# Mutating a minibinder against a YwqK family antitoxin

A methionine, set on a strand among leucine, histidine and arginine side chains, marked the binding site on the target, a YwqK family antitoxin from Alphaproteobacteria. The binder was a helical protein of 64 residues. All structures and all gains or losses in binding described here were computed, and none was checked by experiment.

Target sequence: MKIKNLVFIILFLNSCSNEEVRQENLRYKEGIAYIIGTADPFTGKAISQKNGKFIITFENGLRDGKTERYWTNGRLRLREYYKLGKLDGLHEMFYANGQIEMKINYINDKITNTAEWYHSNGKLSKKSIYEDGKAISIECFDKLGTKYEPSKRGLCLN

Starting binder: MDYDLDEESLKWLFRLIIALEGAPNPEARKELYAEMKEVFKENGYEIDDDEELEKILEKYKEEM

The predicted pose of the binder on its target:
Amino acid sequence: MKIKNLVFIILFLNSCSNEEVRQENLRYKEGIAYIIGTADPFTGKAISQKNGKFIITFENGLRDGKTERYWTNGRLRLREYYKLGKLDGLHEMFYANGQIEMKINYINDKITNTAEWYHSNGKLSKKSIYEDGKAISIECFDKLGTKYEPSKRGLCLN
Amino acid sequence: MDYDLDEESLKWLFRLIIALEGAPNPEARKELYAEMKEVFKENGYEIDDDEELEKILEKYKEEM
């Protein structure tokens, strides 16, 4: 009775763990993350602080949920989402001043639908539509919000 | 690729390359180039020339 209850409590607590580890303590085997010296696929957050804070969320050894990277000034640099080890959801990057730099939608590791880039003043600078991982339209906007034609190479330089 | 970047560095480099494609002015591009050069430096490679970096980036874009 007591031994089974203890084992049941331990198993329940382990299945609900919100473990945090250093990224350097992870090893990969066939693309699955493990804490060094353990046999169970890692579930939790892996943290690095080498050049600003960097947090990766894992579920059963695969990236799943939010990944965040920070500027050394402590502001967010990158936020993106994974599902079963693949980019899936909104991918955002931010200027050091905290303004949005870029928003890209991903499904199953492919850019899809809209991708938007911004000037450091917060106004849209480029908008592209993607189909099957390829840009099929490009719109450029200057710092005042005025639309202009992209360069011959599809660049938005103003 | 001619450079042995760890997996996290490679993922980060691809993010910077995508950001570069919409960078609207020389200062934003220069900041991204500096971040990319730091990725290579952390992996033991010195890349000081922007034109050299741009050639390297074209090879990586072929994998995207």
């Amino acid at each position: 009775m007591k031994i089974k209850n203890l084992v049941f409590i331990i198993l329940f607590l382990n299945s609900c763990s919100n473990e945090e580890v250093r990224q350097e303590n992870l090893r990969y085997k066939e693309g699955i993350a493990y804490i060094i010296g353990t046999a169970d696929p890692f579930t939790g957050k892996a943290i690095s602080q080498k050049n600003g804070k960097f947090i990766i969320t894992f579920e059963n050894g695969l990236r799943d949920g939010k990944t965040e990277r920070y500027w050394t000034n402590g502001r967010l640099r990158l936020r993106e989402y994974y599902k079963l080890g693949k980019l899936d959801g909104l991918h955002e990057m931010f200027y050091a001043n905290g303004q949005i730099e870029m928003k890209i939608n991903y499904i199953n590791d492919k850019i899809t639908n809209t991708a938007e880039w911004y000037h450091s003043n917060g106004k849209l600078s480029k908008k592209s539509i993607y189909e099957d991982g390829k840009a099929i339209s490009i719109e450029c906007f200057d710092k005042l919000g005025t639309k202009y034609e992209p360069s011959k190479r599809g660049l938005c330089l103003n | 690729m001619d450079y042995d970047l760890d997996e996290e560095s490679l993922k980060w480099l691809f993010r910077l390359i995508i950001a570069l494609e919409g960078a609207p002015n020389p200062e934003a591009r220069k900041e991204l180039y500096a971040e990319m050069k730091e990725v290579f430096k952390e992996n033991g490679y010195e890349i000081d020339d922007d034109e050299e970096l741009e050639k390297i980036l074209e090879k990586y874009k072929e994998e995207m």

That methionine, Met93, lay under the binder's first helix, while the following loop and second helix made further contacts. Each variant was built on the best design so far, called the template, and compared with it.

## Tryptophan 12 to glutamine

Binder Trp12, in the first helix, rested against target Arg69, Arg77, Leu78 and Met93. Replacing it with glutamine was predicted to be strongly deleterious, and the template was kept. The variant could not be placed reliably on the target. A smaller, polar amide probably could not replace a broad ring suited to both arginine and hydrophobic neighbours.

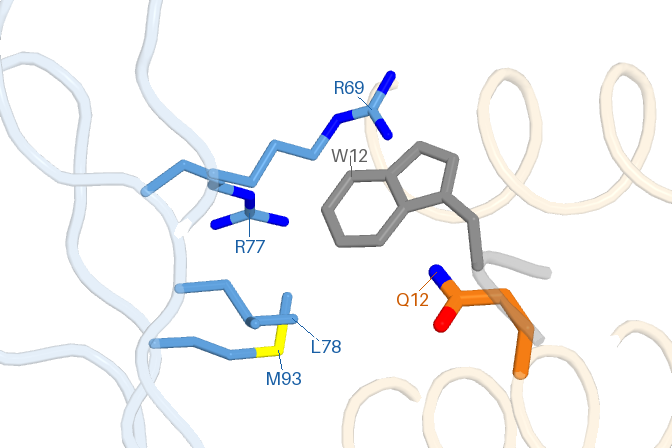
Tryptophan 12 (gray) to glutamine (orange), with target Arg69, Arg77, Leu78 and Met93 in blue. Only one of the repeated predictions is pictured each time, with dashes for its possible hydrogen bonds; the description keeps to bonds found in a majority of the models.

## Proline 24 to aspartate

Pro24, in the binder's loop, touched target His119 and Ser125. With aspartate there, the predicted effect was positive, and this variant became the template. Asp24 had no consistent partner in this model, so the contacts did not explain the gain.

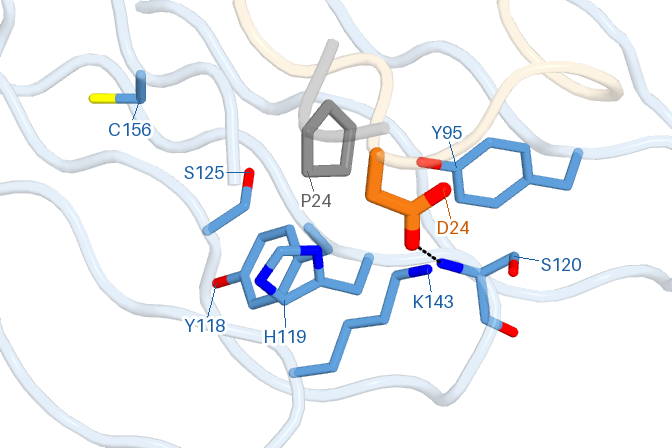
Proline 24 to aspartate, with target His119, Ser125, Lys143 and Cys156.

## Alanine 19 to glutamate

The methyl group of binder Ala19, in the first helix, met target Met93 and Met102. Glutamate had a large negative predicted effect and was dropped. No dependable bound arrangement emerged, plausibly because a longer, charged side chain fitted poorly against the methionines.

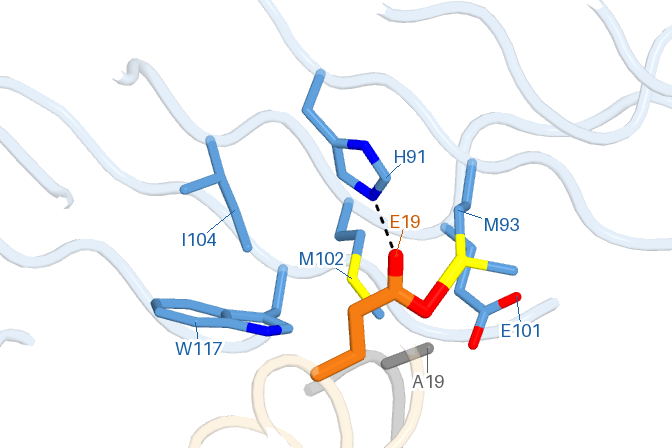
Alanine 19 to glutamate, with target Met93, Glu101 and Met102.

## Glutamate 8 to leucine, alanine 19 to leucine and glutamate 58 to aspartate

In the template, binder Glu8 formed a salt bridge with target Arg63, Ala19 lay against the methionines, and third-helix Glu58 paired with target Arg153. Together, the mutations were predicted to be highly deleterious, and none was kept. The model gave no trustworthy complex. Crowding at position 19 would agree with the glutamate result, but no single mutation could be blamed.

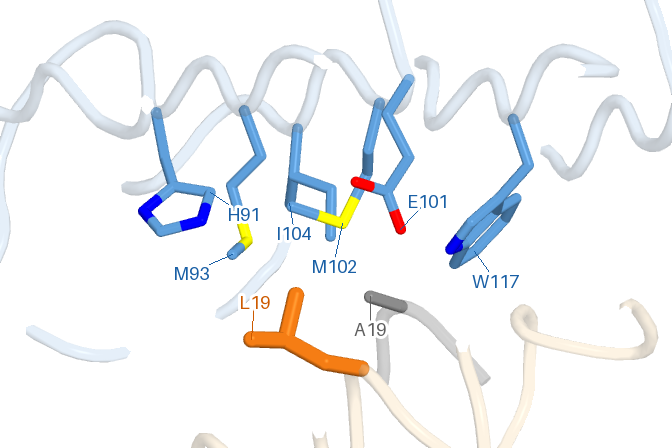
Alanine 19 to leucine, with target Met93, Met102 and Ile104.

## Glutamate 38 to tyrosine

Glu38, in the binder's second helix, only grazed target Asn51. Tyrosine was predicted to be neutral, so the template stood. The ring made fuller contact with Asn51, but covering this polar loop residue apparently added little.

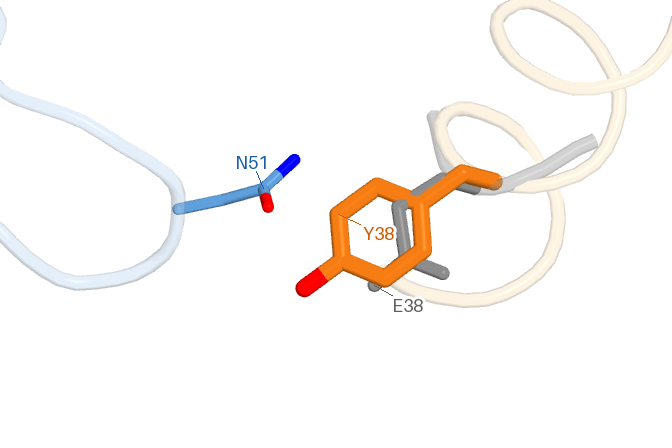
Glutamate 38 to tyrosine, with target Asn51.

## Glutamate 31 to tyrosine

Binder Glu31, also in the second helix, leaned on target Trp71. The predicted effect of tyrosine was strongly negative, and glutamate stayed. The binder's placement became uncertain, leaving no contacts to explain the loss. The bulkier ring may have lacked room beside Trp71.

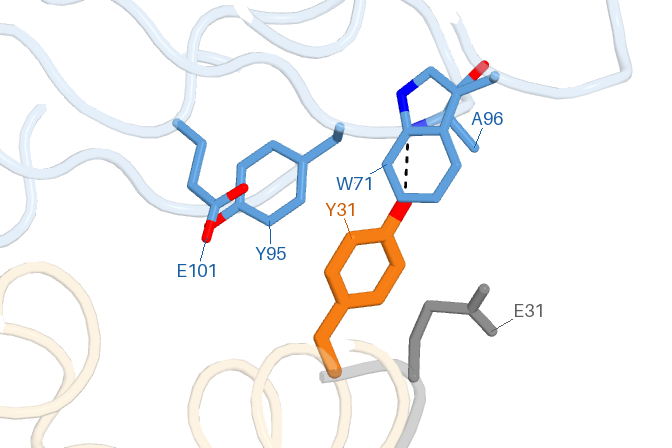
Glutamate 31 to tyrosine, with target Trp71, Tyr95 and Glu101.

## Glutamate 35 to tryptophan

From the second helix, binder Glu35 touched target Trp71 and formed a salt bridge with Arg77. Tryptophan was predicted to be deleterious and was not adopted. The binder shifted, bringing Trp35 onto target Arg69, Arg77, Leu78 and Met93, while its own Trp12 lost contact with Arg69, Arg77 and Met93. The new ring seemed to compete for an occupied site, at the cost of the salt bridge.

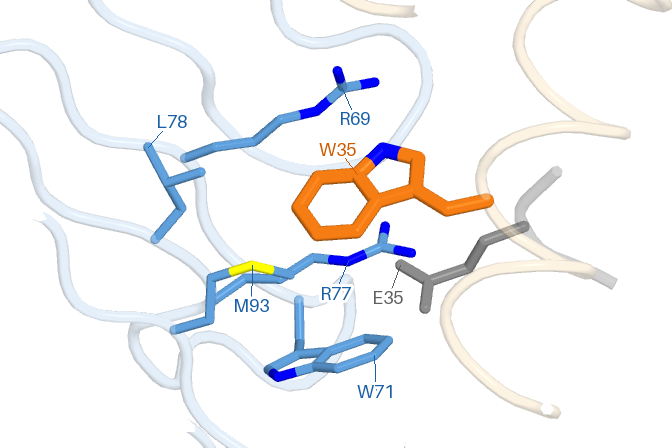
Glutamate 35 to tryptophan, with target Arg69, Trp71, Arg77, Leu78 and Met93.

## Glutamate 21 to aspartate

Glu21, late in the binder's first helix, lay against target Trp117 and paired with Lys126. Shortening it to aspartate left predicted binding about the same, and the template was unchanged. Asp21 made a backbone hydrogen bond to Lys126 in place of those contacts, suggesting that the acid's exact reach mattered little.

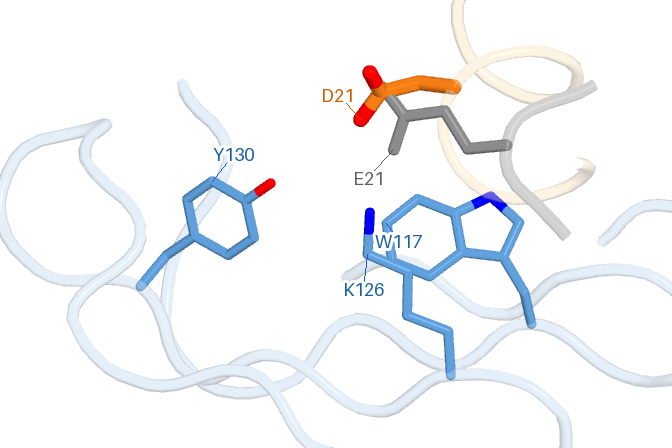
Glutamate 21 to aspartate, with target Trp117, Lys126 and Tyr130.

## Glutamate 35 to lysine

This mutation reversed the charge of binder Glu35, the partner of target Trp71 and Arg77. It was predicted to be severely deleterious and was discarded. No reliable complex was found. Lysine probably turned attraction to Arg77 into repulsion, and both replacements at this position pointed to the value of the acid.

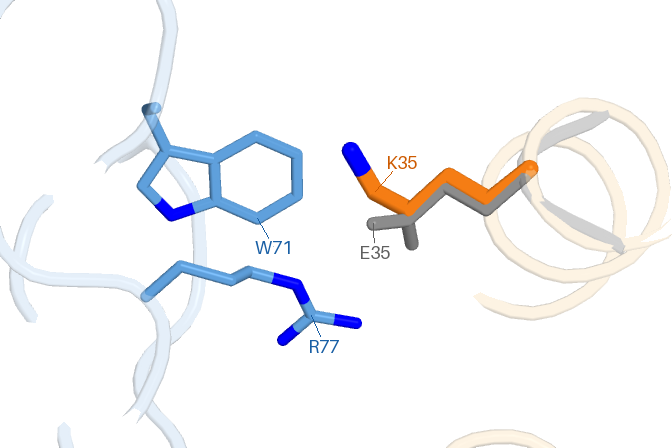
Glutamate 35 to lysine, overlaid on the template's pose, with target Trp71 and Arg77.

## Glutamate 8 to isoleucine

Binder Glu8, early in the first helix, still had its salt bridge with target Arg63. Isoleucine was predicted to be beneficial and entered the template. Ile8 nestled against target Gln23, Tyr28, Phe54 and Ile56. Binder Glu7 also reached Tyr28, and Ala19 gained a backbone hydrogen bond to target Trp117. Covering this largely hydrophobic patch was probably worth more than the lost ion pair.

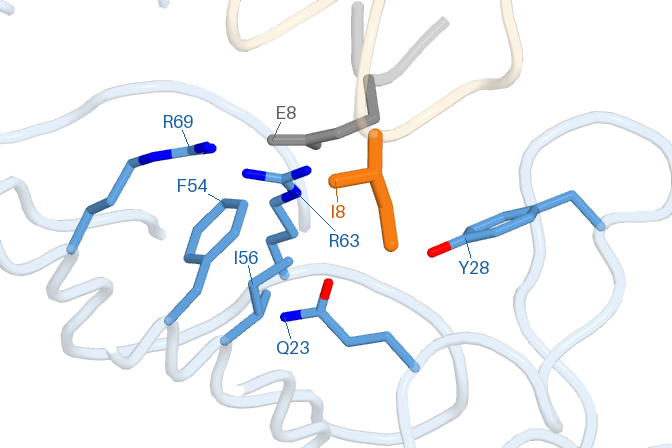
Glutamate 8 to isoleucine, with target Gln23, Tyr28, Phe54, Ile56 and Arg63.

## Tryptophan 12 to isoleucine, aspartate 24 to proline and tyrosine 60 to phenylalanine

Binder Trp12 occupied its site by target Leu78 and Met93. In the current template's model, Asp24 lay along target Leu155, Cys156 and Leu157 and hydrogen-bonded to the Cys156 backbone, while third-helix Tyr60 had no lasting target contact. The combined predicted effect was strongly negative, so the template was retained. The variant had no well-defined position on the target. Loss of the tryptophan was a likely cause, given the glutamine result, although this variant did not isolate it.

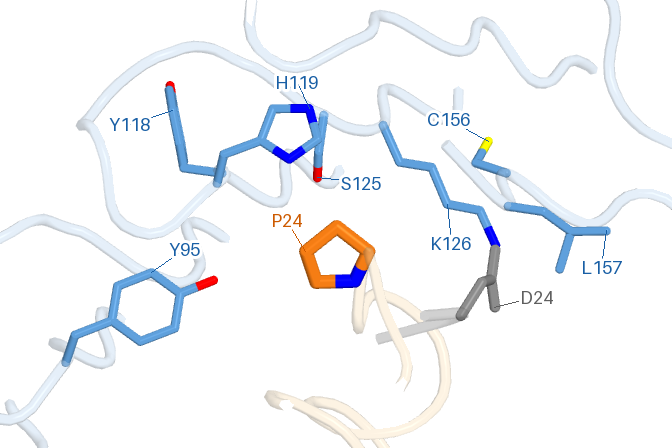
Aspartate 24 to proline, overlaid on the template's pose, with target His119, Cys156 and Leu157.

## Glutamate 7 to aspartate, aspartate 24 to proline and proline 26 to glutamate

Binder Glu7 touched target Tyr28, Asp24 lay along target Leu155 to Leu157, and Pro26, at the start of the second helix, had no regular partner. This set was predicted to be beneficial, and all three mutations were carried forward.

Asp7 kept the Tyr28 contact and added a salt bridge with target Arg63. Pro24 met target His119 and formed a hydrogen bond with Asn158, backbone to backbone. Glu26 found no steady partner, and binder Ile8 lost touch with Tyr28. Giving Arg63 an acidic partner again may have helped, but the contributions could not be separated.

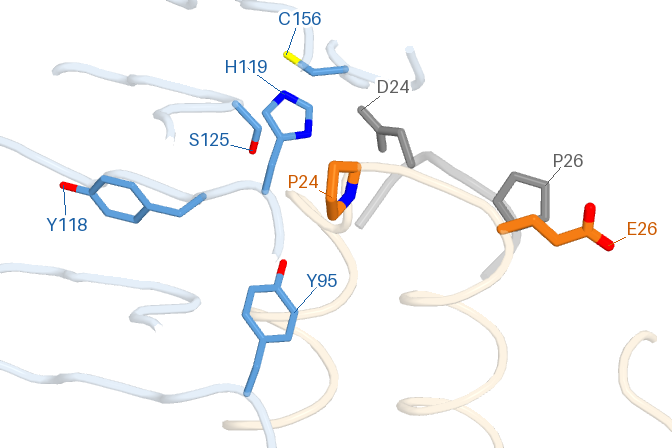
Aspartate 24 to proline and proline 26 to glutamate, with the old binder overlaid on the new pose beside target His119, Ser125 and Cys156.

## Arginine 15 to serine

Arg15, in the binder's first helix, formed a salt bridge with target Glu80, lay against His91 and hydrogen-bonded to Tyr106. Serine had a positive predicted effect and joined the template. Ser15 hydrogen-bonded to His91, while binder Lys11 gained contact with target Tyr82, and binder Glu42 with target Asn51. A small polar residue may have let the binder settle more comfortably, outweighing the arginine's lost interactions.

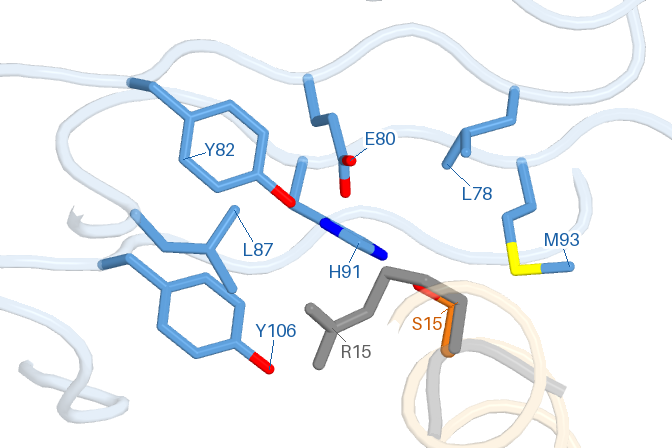
Arginine 15 to serine, with target Glu80, Tyr82, His91 and Tyr106.

## Leucine 16 to proline

Binder Leu16 made only glancing contact with target Arg77 and Met93. Proline was predicted to be highly deleterious and was rejected. The complex could no longer be modelled with confidence. Proline lacks the backbone amide hydrogen that a helix relies on, so it probably distorted the first helix, which carried much of the interface.

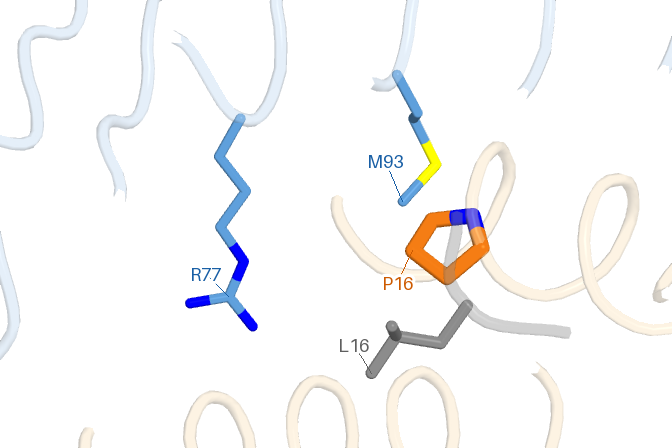
Leucine 16 to proline, with target Arg77 and Met93.

## Tryptophan 12 to isoleucine

Binder Trp12, still against target Arg69, Arg77, Leu78 and Met93, was now changed to isoleucine on its own. The predicted effect was large and negative, and tryptophan remained. Ile12 touched target Phe54 and Arg69 but missed the rest of the site, and binder Glu42 no longer rested on target Asn51. Hydrophobicity alone seemed insufficient, since isoleucine, like glutamine, lacked the ring's breadth.

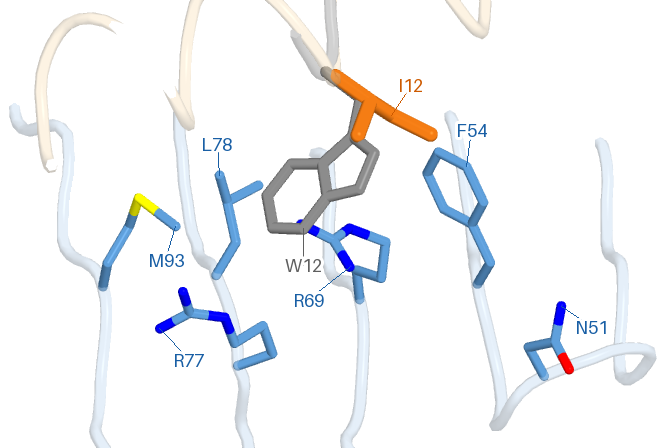
Tryptophan 12 to isoleucine, with target Phe54, Arg69, Arg77, Leu78 and Met93.

## Isoleucine 8 to leucine, glutamate 21 to aspartate and asparagine 25 to glutamine

Binder Ile8 covered target Gln23, Phe54 and Ile56, Glu21 made a backbone hydrogen bond to target Lys126, and loop residue Asn25 brushed target Lys143 and Leu157. The combination was predicted to be deleterious and was not taken up.

Leu8 reached only Phe54. Asp21 added a salt bridge with Lys126, and Gln25 lay against Lys143 and hydrogen-bonded to the backbone of target Asn158. Binder Pro24 and Glu31 gained contact with target Ser125 and Trp71, respectively, but Pro24 lost its bond to Asn158, and Lys11 left target Tyr82. Poorer packing at position 8 was a plausible cause, though it was not tested alone.

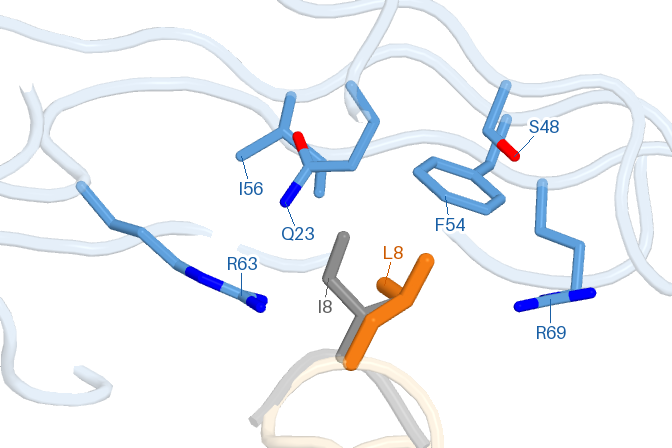
Isoleucine 8 to leucine, with target Gln23, Phe54 and Ile56.

## The resulting design

The best design was the template that arose from arginine 15 to serine. It differed from the start by Asp7, Ile8, Ser15 and Glu26, with position 24 back at proline. Its interface was modelled with confidence, and its predicted binding was far better than that of the starting binder.

Final binder: MDYDLDDISLKWLFSLIIALEGAPNEEARKELYAEMKEVFKENGYEIDDDEELEKILEKYKEEM

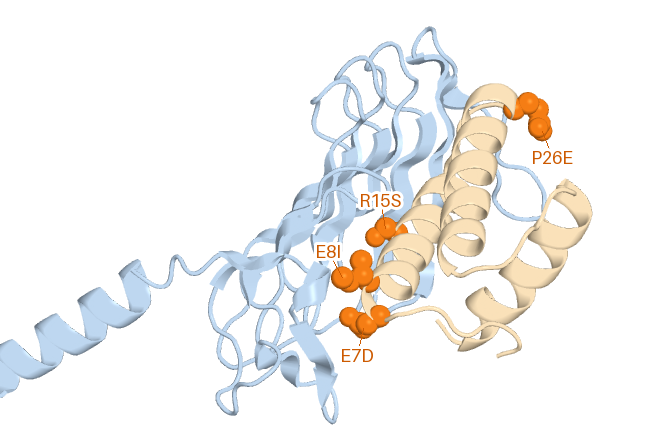
The whole final complex, with the target pale blue, the binder pale orange and the side chains that differ from the start as orange spheres.

## What this target wanted from a binder

The predictions favored an interface carried by the binder's first helix, with a broad tryptophan ring at position 12 against target Arg69, Arg77, Leu78 and Met93, and a small alanine at 19 beside Met93. They preferred isoleucine at 8 on target Phe54 and Ile56, and a small hydrogen-bonding serine at 15 by target His91. In the second helix, they favored glutamate at 35 opposite target Arg77. Aspartate at 7, paired with target Arg63, had support only as part of a combination, while the preference at 24 was unresolved and the single mutations at 21 and 38 made little difference.

The predictions argued against smaller side chains at 12, a larger or charged one at 19, proline within the first helix, tyrosine at 31, and an aromatic or positively charged replacement for the acid at 35.